Client: The target is a bacterial SAM-dependent methyltransferase. What is its binding site like?

Target sequence: MKEPFLEPILRKMRVNKVLPTIRRYPDCRLLDVGCGWDNLLLNTVGPFIGSGVGIDFKVRESESARIKTIRMTMTASLPFEAESFDIVTMLAVLEHLSDPPGMMRETERILKVGGRLVLTVPSKIARPVLQFLCYRLKIVSEPEMRDHKQYYDRGALEKLFSQTGMIIEHHRYFEMGMNNFCVARKR

Starting minibinder, 91 residues: MSEEDKKKFEEIKKILDKAKEKGLSKSQLGELLLILLAIFADDFVVEFDENDNANVYKYSEEDSDKKEHILTMTPEEIDEYYEEIYNKYLK

Backbone model:
Amino acid sequence: MKEPFLEPILRKMRVNKVLPTIRRYPDCRLLDVGCGWDNLLLNTVGPFIGSGVGIDFKVRESESARIKTIRMTMTASLPFEAESFDIVTMLAVLEHLSDPPGMMRETERILKVGGRLVLTVPSKIARPVLQFLCYRLKIVSEPEMRDHKQYYDRGALEKLFSQTGMIIEHHRYFEMGMNNFCVARKR
Amino acid sequence: MSEEDKKKFEEIKKILDKAKEKGLSKSQLGELLLILLAIFADDFVVEFDENDNANVYKYSEEDSDKKEHILTMTPEEIDEYYEEIYNKYLK
Repeated sequence: MKEPFLEPILRKMRVNKVLPTIRRYPDCRLLDVGCGWDNLLLNTVGPFIGSGVGIDFKVRESESARIKTIRMTMTASLPFEAESFDIVTMLAVLEHLSDPPGMMRETERILKVGGRLVLTVPSKIARPVLQFLCYRLKIVSEPEMRDHKQYYDRGALEKLFSQTGMIIEHHRYFEMGMNNFCVARKR
Repeated sequence: MSEEDKKKFEEIKKILDKAKEKGLSKSQLGELLLILLAIFADDFVVEFDENDNANVYKYSEEDSDKKEHILTMTPEEIDEYYEEIYNKYLK
């Protein structure tokens, strides 16, 4: 499996960044959008949550008493009832979506009132950092740089959420400012 | 040093060793070390300027869009810092 030079550590850091937030909601029902082939987030938080569903187009389907994975395309039409989840996570997903506003509306639909979307998404400074790593240090390839379609800052996230009834409760940059951590709540 | 810090330095060493295998110079390894430390430090950012100085900032706890300049390191200071960290934590 081809993987960017820093991705193994960055992937672990994304999970570690969101873990404290998820731990605040014991026994929650969590949907992980873009859970990956290895279902890393749900396998990490499983002991703390009530139940979890992971979706990804490349995950192996499985089901235990509390954790289920579904192989599917992630579009703005998800096969879940309204107000089904306490928490929805999207770690490094938003930048790959063809219809971010549509997905945010769908997320709002499936979240319970008072439920939360927890996401990470590359920030705008990730581009010049990747360029430095590629051209100055030569440890990132040009194909790895071209893999990112959309970058966000806090303003872009606020604009995206302004089209929904969700409000941003928390926003921080992390990973040398290359990533956004954002928690939005359904009113 | 905490167990978490030990794990972070183990990861940093692995990455620096791979970079050495790719032929990075000592100065490039120093630049990479600063980037890795900033990645592991939750709120820090490093930017390199036209003279290859490293400008270090920390994001504000109150306003995530604000950052405060903490220090600047010259290329010579970066090299010295790399040697210090390597000898103390990575050897």

Consultant: The site spans helices, strands and loops. It includes hydrophobic target residues such as F5, I9, F132, L137 and M176, along with the charged R136 and R172. All structures and binding outcomes here are computed, not measured. Each variant is compared with the reference, the best design so far.

Client: Binder E31, in helix 2, forms a salt bridge with target R136. Is E31D likely to make the binder stickier?

Consultant: No, it is predicted to be far less sticky, with no reliable pose. Aspartate keeps the charge but is one carbon shorter, so reach may matter here.

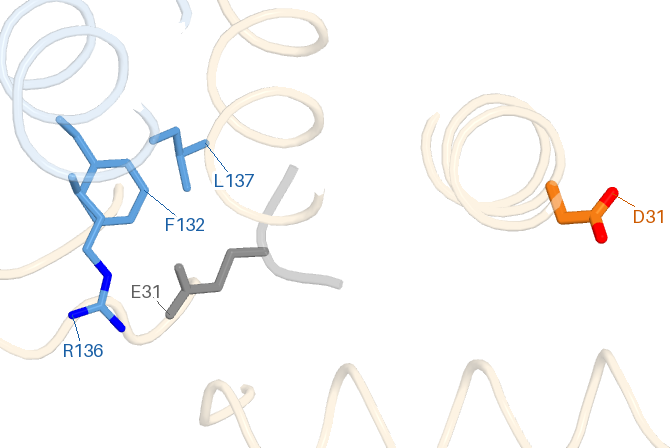
E31D overlaid on the reference pose near target F132, R136 and L137, with the old side chain gray, the new one orange and target residues blue. Here and below, any dashes link polar atoms that lie close in one sampled model; only those that persist from model to model count as bonds in the text.

Client: Binder V46, in strand 1, only grazes target M176. Is the V46F variant worth pursuing?

Consultant: No, it is predicted to bind far worse. Its placement is uncertain, but a phenyl ring may be too bulky for the space valine occupies.

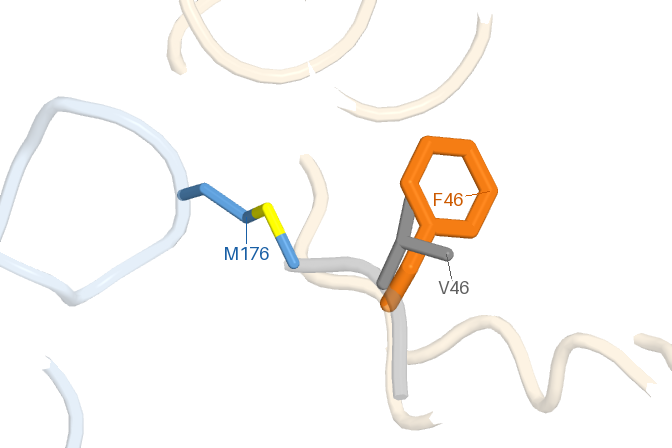
V46F beside target M176.

Client: Binder loop residue S60 makes a backbone hydrogen bond to target R172. Does S60A reduce the binder's hold?

Consultant: Yes, the predicted hold is reduced, and no dependable pose emerges. Alanine could make the same backbone bond, so that contact doesn't explain the decline.

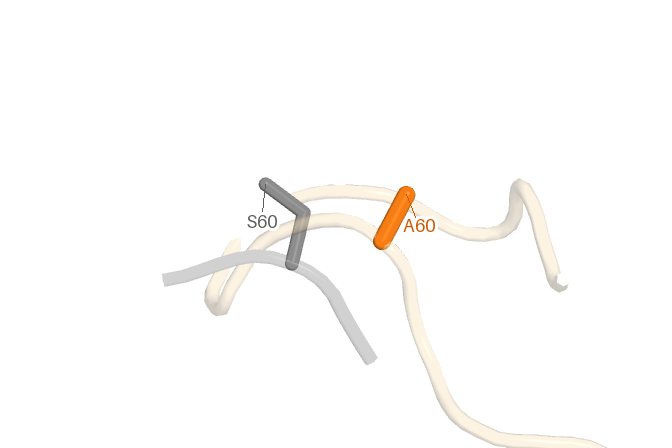
S60A, with no target residue close enough to draw.

Client: Binder I15, in helix 1, rests against target F5 and L6. Would I15E compromise the hold?

Consultant: Yes, severely, according to the prediction. There is no clear bound arrangement, though burying a charge against these hydrophobic residues would probably be costly.

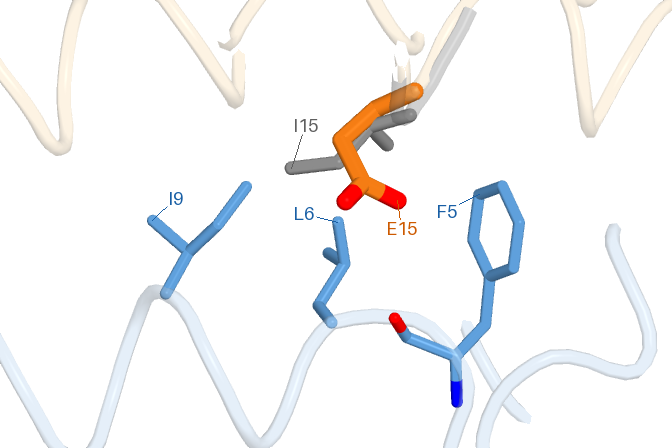
I15E with target F5, L6 and I9.

Client: Binder F48, in strand 1, lies against target F132. If we introduce F48Y, should we expect improvement?

Consultant: No, expect a large decline, with no trustworthy pose. Tyrosine adds only a hydroxyl, which may find neither room nor a hydrogen-bonding partner.

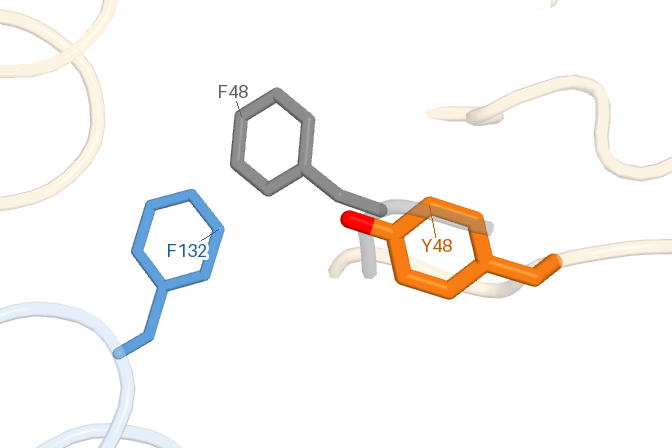
F48Y overlaid on the reference pose beside target F132.

Client: Binder L32, in helix 2, touches target L137 and I139. Is L32Y likely to make the binder stickier?

Consultant: No, it is predicted to be less sticky. Tyrosine keeps both partners and adds target F5 and L133, but binder K22 loses contact with F5. The ring may disturb neighboring packing, so touching more residues need not mean fitting better.

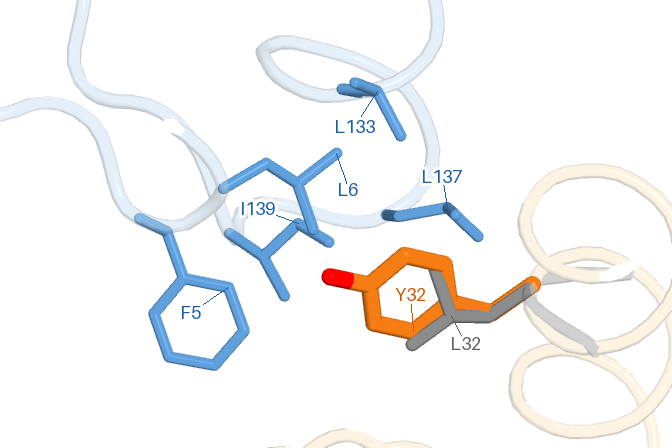
L32Y among target F5, L6, L133, L137 and I139.

Client: Binder loop residue D43 forms a salt bridge with target R172. Is D43Q worth pursuing?

Consultant: No, its computed binding is far worse, and its pose is unresolved. Neutral glutamine cannot form that salt bridge, which may account for the loss.

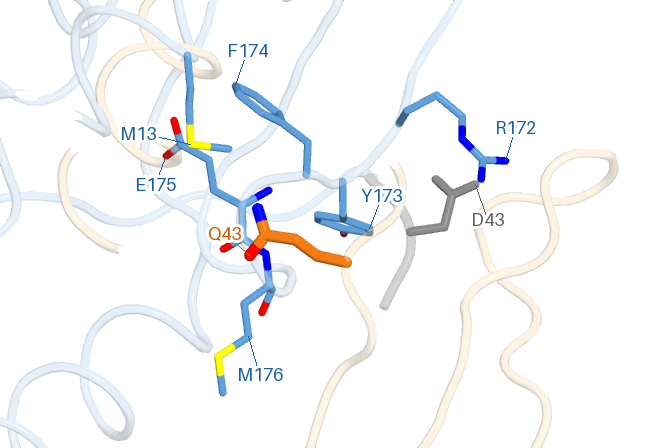
D43Q overlaid on the reference pose near target M13 and R172 through M176.

Client: Binder V45, in strand 1, lightly brushes target M176 and G177. Does V45A loosen the hold?

Consultant: No, the modelled hold becomes firmer, and this variant becomes the reference. A45 settles against target M176. Binder V46 also gains contact with M176 while I35 loses it, and binder Y59 reaches target F174. A smaller side chain probably lets this target loop sit closer to the binder's strands.

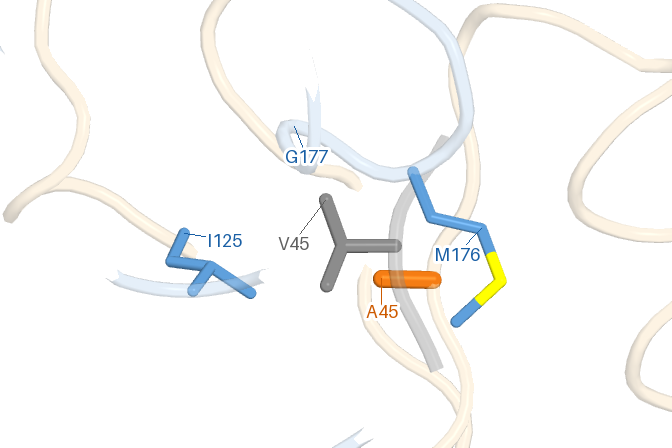
V45A with target I125, M176 and G177.

Client: In this reference, binder E31 touches target F132 as well as pairing with R136. Would E31M compromise the hold?

Consultant: Unlikely; the hold is predicted to tighten, so E31M is carried forward with V45A. Methionine gives up the salt bridge and lies against target F132 and L137. A long, flexible, nonpolar chain appears to suit this patch better than a charged one.

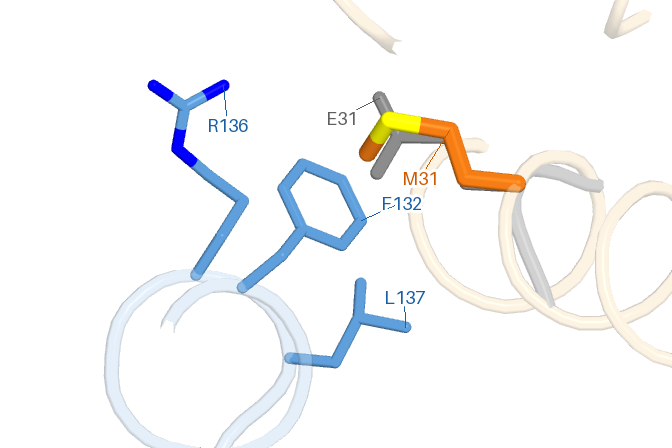
E31M beside target F132, R136 and L137.

Client: With binder M31 against target F132 and L137, should we expect M31Q to improve things?

Consultant: No, expect a decline. Glutamine retains F132 but loses L137. Its length is similar to methionine's, so its polar amide is the likely mismatch.

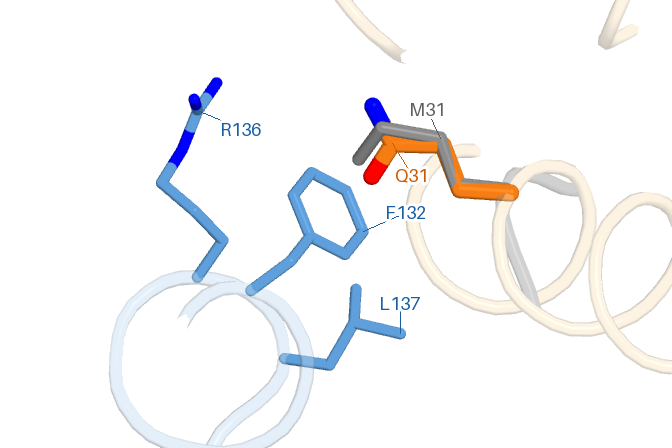
M31Q beside target F132, R136 and L137.

Client: Is M31W, which replaces that same methionine on target F132 and L137, likely to be stickier?

Consultant: No, it is computed to be far less sticky and cannot be placed with confidence. The rigid indole is probably too large, suggesting that shape matters alongside hydrophobicity.

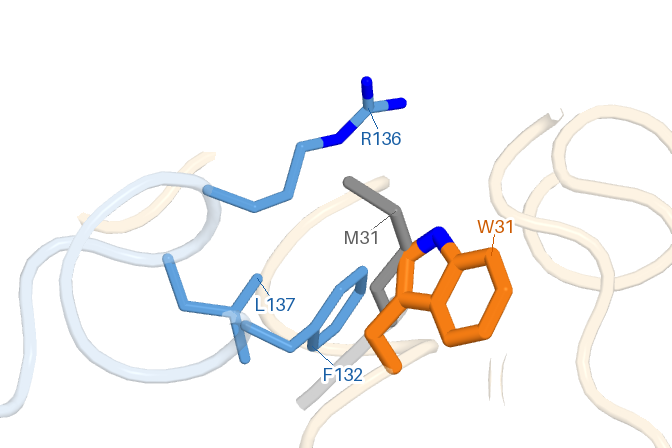
M31W beside target F132, R136 and L137.

Client: Binder S60 now just skims target Y173. Is S60D worth pursuing?

Consultant: Not for binding; the prediction is about the same, and the reference keeps serine. Aspartate also only skims Y173. Since alanine fares worse in the starting design, this loop may prefer a small polar residue, though the two backgrounds differ.

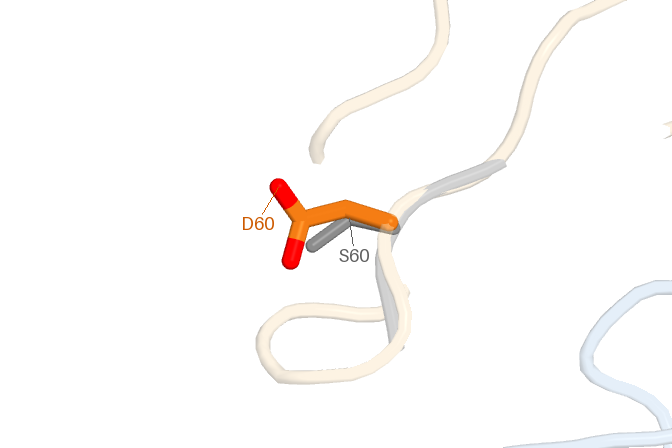
S60D, with no target residue near enough to show.

Client: Binder loop residue S64 contacts target Y173. Does S64L weaken the hold?

Consultant: No, the predicted hold is firmer, and the mutation joins V45A and E31M in the reference. Leucine keeps Y173 and reaches target I125 and G177. Binder E11 loses a salt bridge with target K12, and binder V46 loses its contact with target M176, but the added nonpolar packing apparently outweighs both.

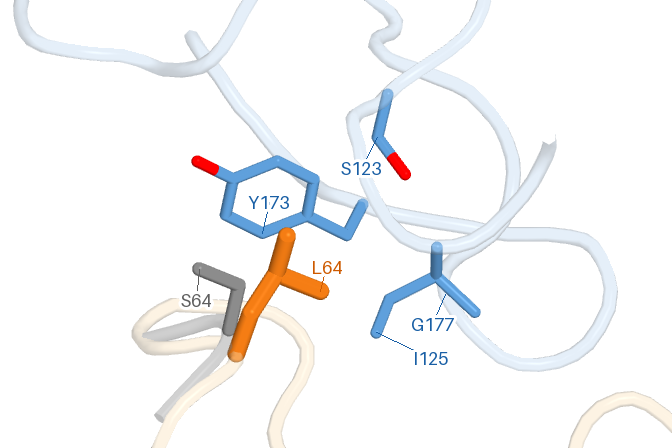
S64L with target S123, I125, Y173 and G177.

Client: Binder M31 still sits against target F132 and L137. With L64 present, would M31Q compromise the hold?

Consultant: Yes, a weaker hold is expected. Glutamine again loses L137, although binder V46 regains target M176. The same result in both backgrounds supports a preference for nonpolar contact here.

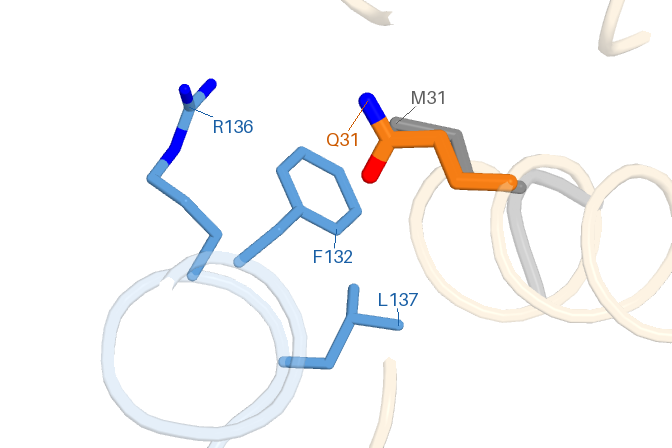
M31Q in the L64 background, near target F132, R136 and L137.

Client: Binder I15 now nestles against target F5, L6 and I9. If we introduce I15V, should the binder improve?

Consultant: No, expect no meaningful change, so isoleucine stays. Valine keeps those partners, and binder A19 gains contact with target F5. Set beside I15E, this suggests that staying hydrophobic matters more than one carbon of size.

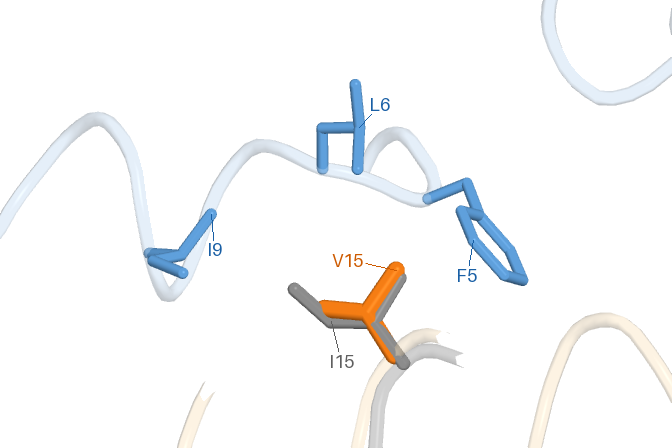
I15V with target F5, L6 and I9.

Client: Which design comes out best overall?

Consultant: The one carrying E31M, V45A and S64L. It is predicted to bind far better than the start, and its modelled interface is confident.

Final sequence: MSEEDKKKFEEIKKILDKAKEKGLSKSQLGMLLLILLAIFADDFAVEFDENDNANVYKYSEEDLDKKEHILTMTPEEIDEYYEEIYNKYLK

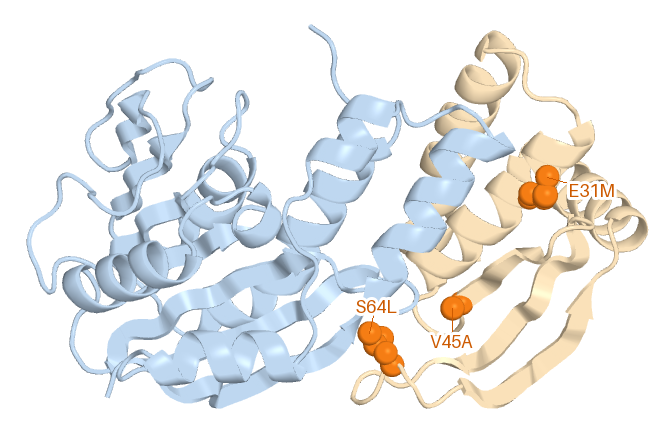
The final complex, with the target pale blue, the binder pale orange and the side chains changed by E31M, V45A and S64L as orange spheres.

Client: What does this target want from a binder?

Consultant: The predictions favor closely fitted hydrophobic contacts in three areas. At target F5, L6 and I9, they favor a branched nonpolar residue at binder position 15, either isoleucine or valine. At target F132, L137 and I139, they favor flexible methionine at binder position 31, leucine at 32 and phenylalanine at 48. Along target Y173 through M178, they favor a small alanine at binder position 45 and a leucine at 64 that also reaches target I125, with binder I39 and Y59 packing nearby.

Polar contacts complete the modelled interface: binder D52 pairs with target R136, and binder E62 with target R172, though no mutation tests either. The predictions also favor keeping binder D43, despite its lack of a final contact, and serine or aspartate at 60.

They disfavor a negative charge at binder position 15, aspartate or glutamine at 31, and an added hydroxyl at 48. They also disfavor the aromatic replacements tried at 31, 32 and 46, where the size and shape of the side chain seem to count for more than extra hydrophobic bulk.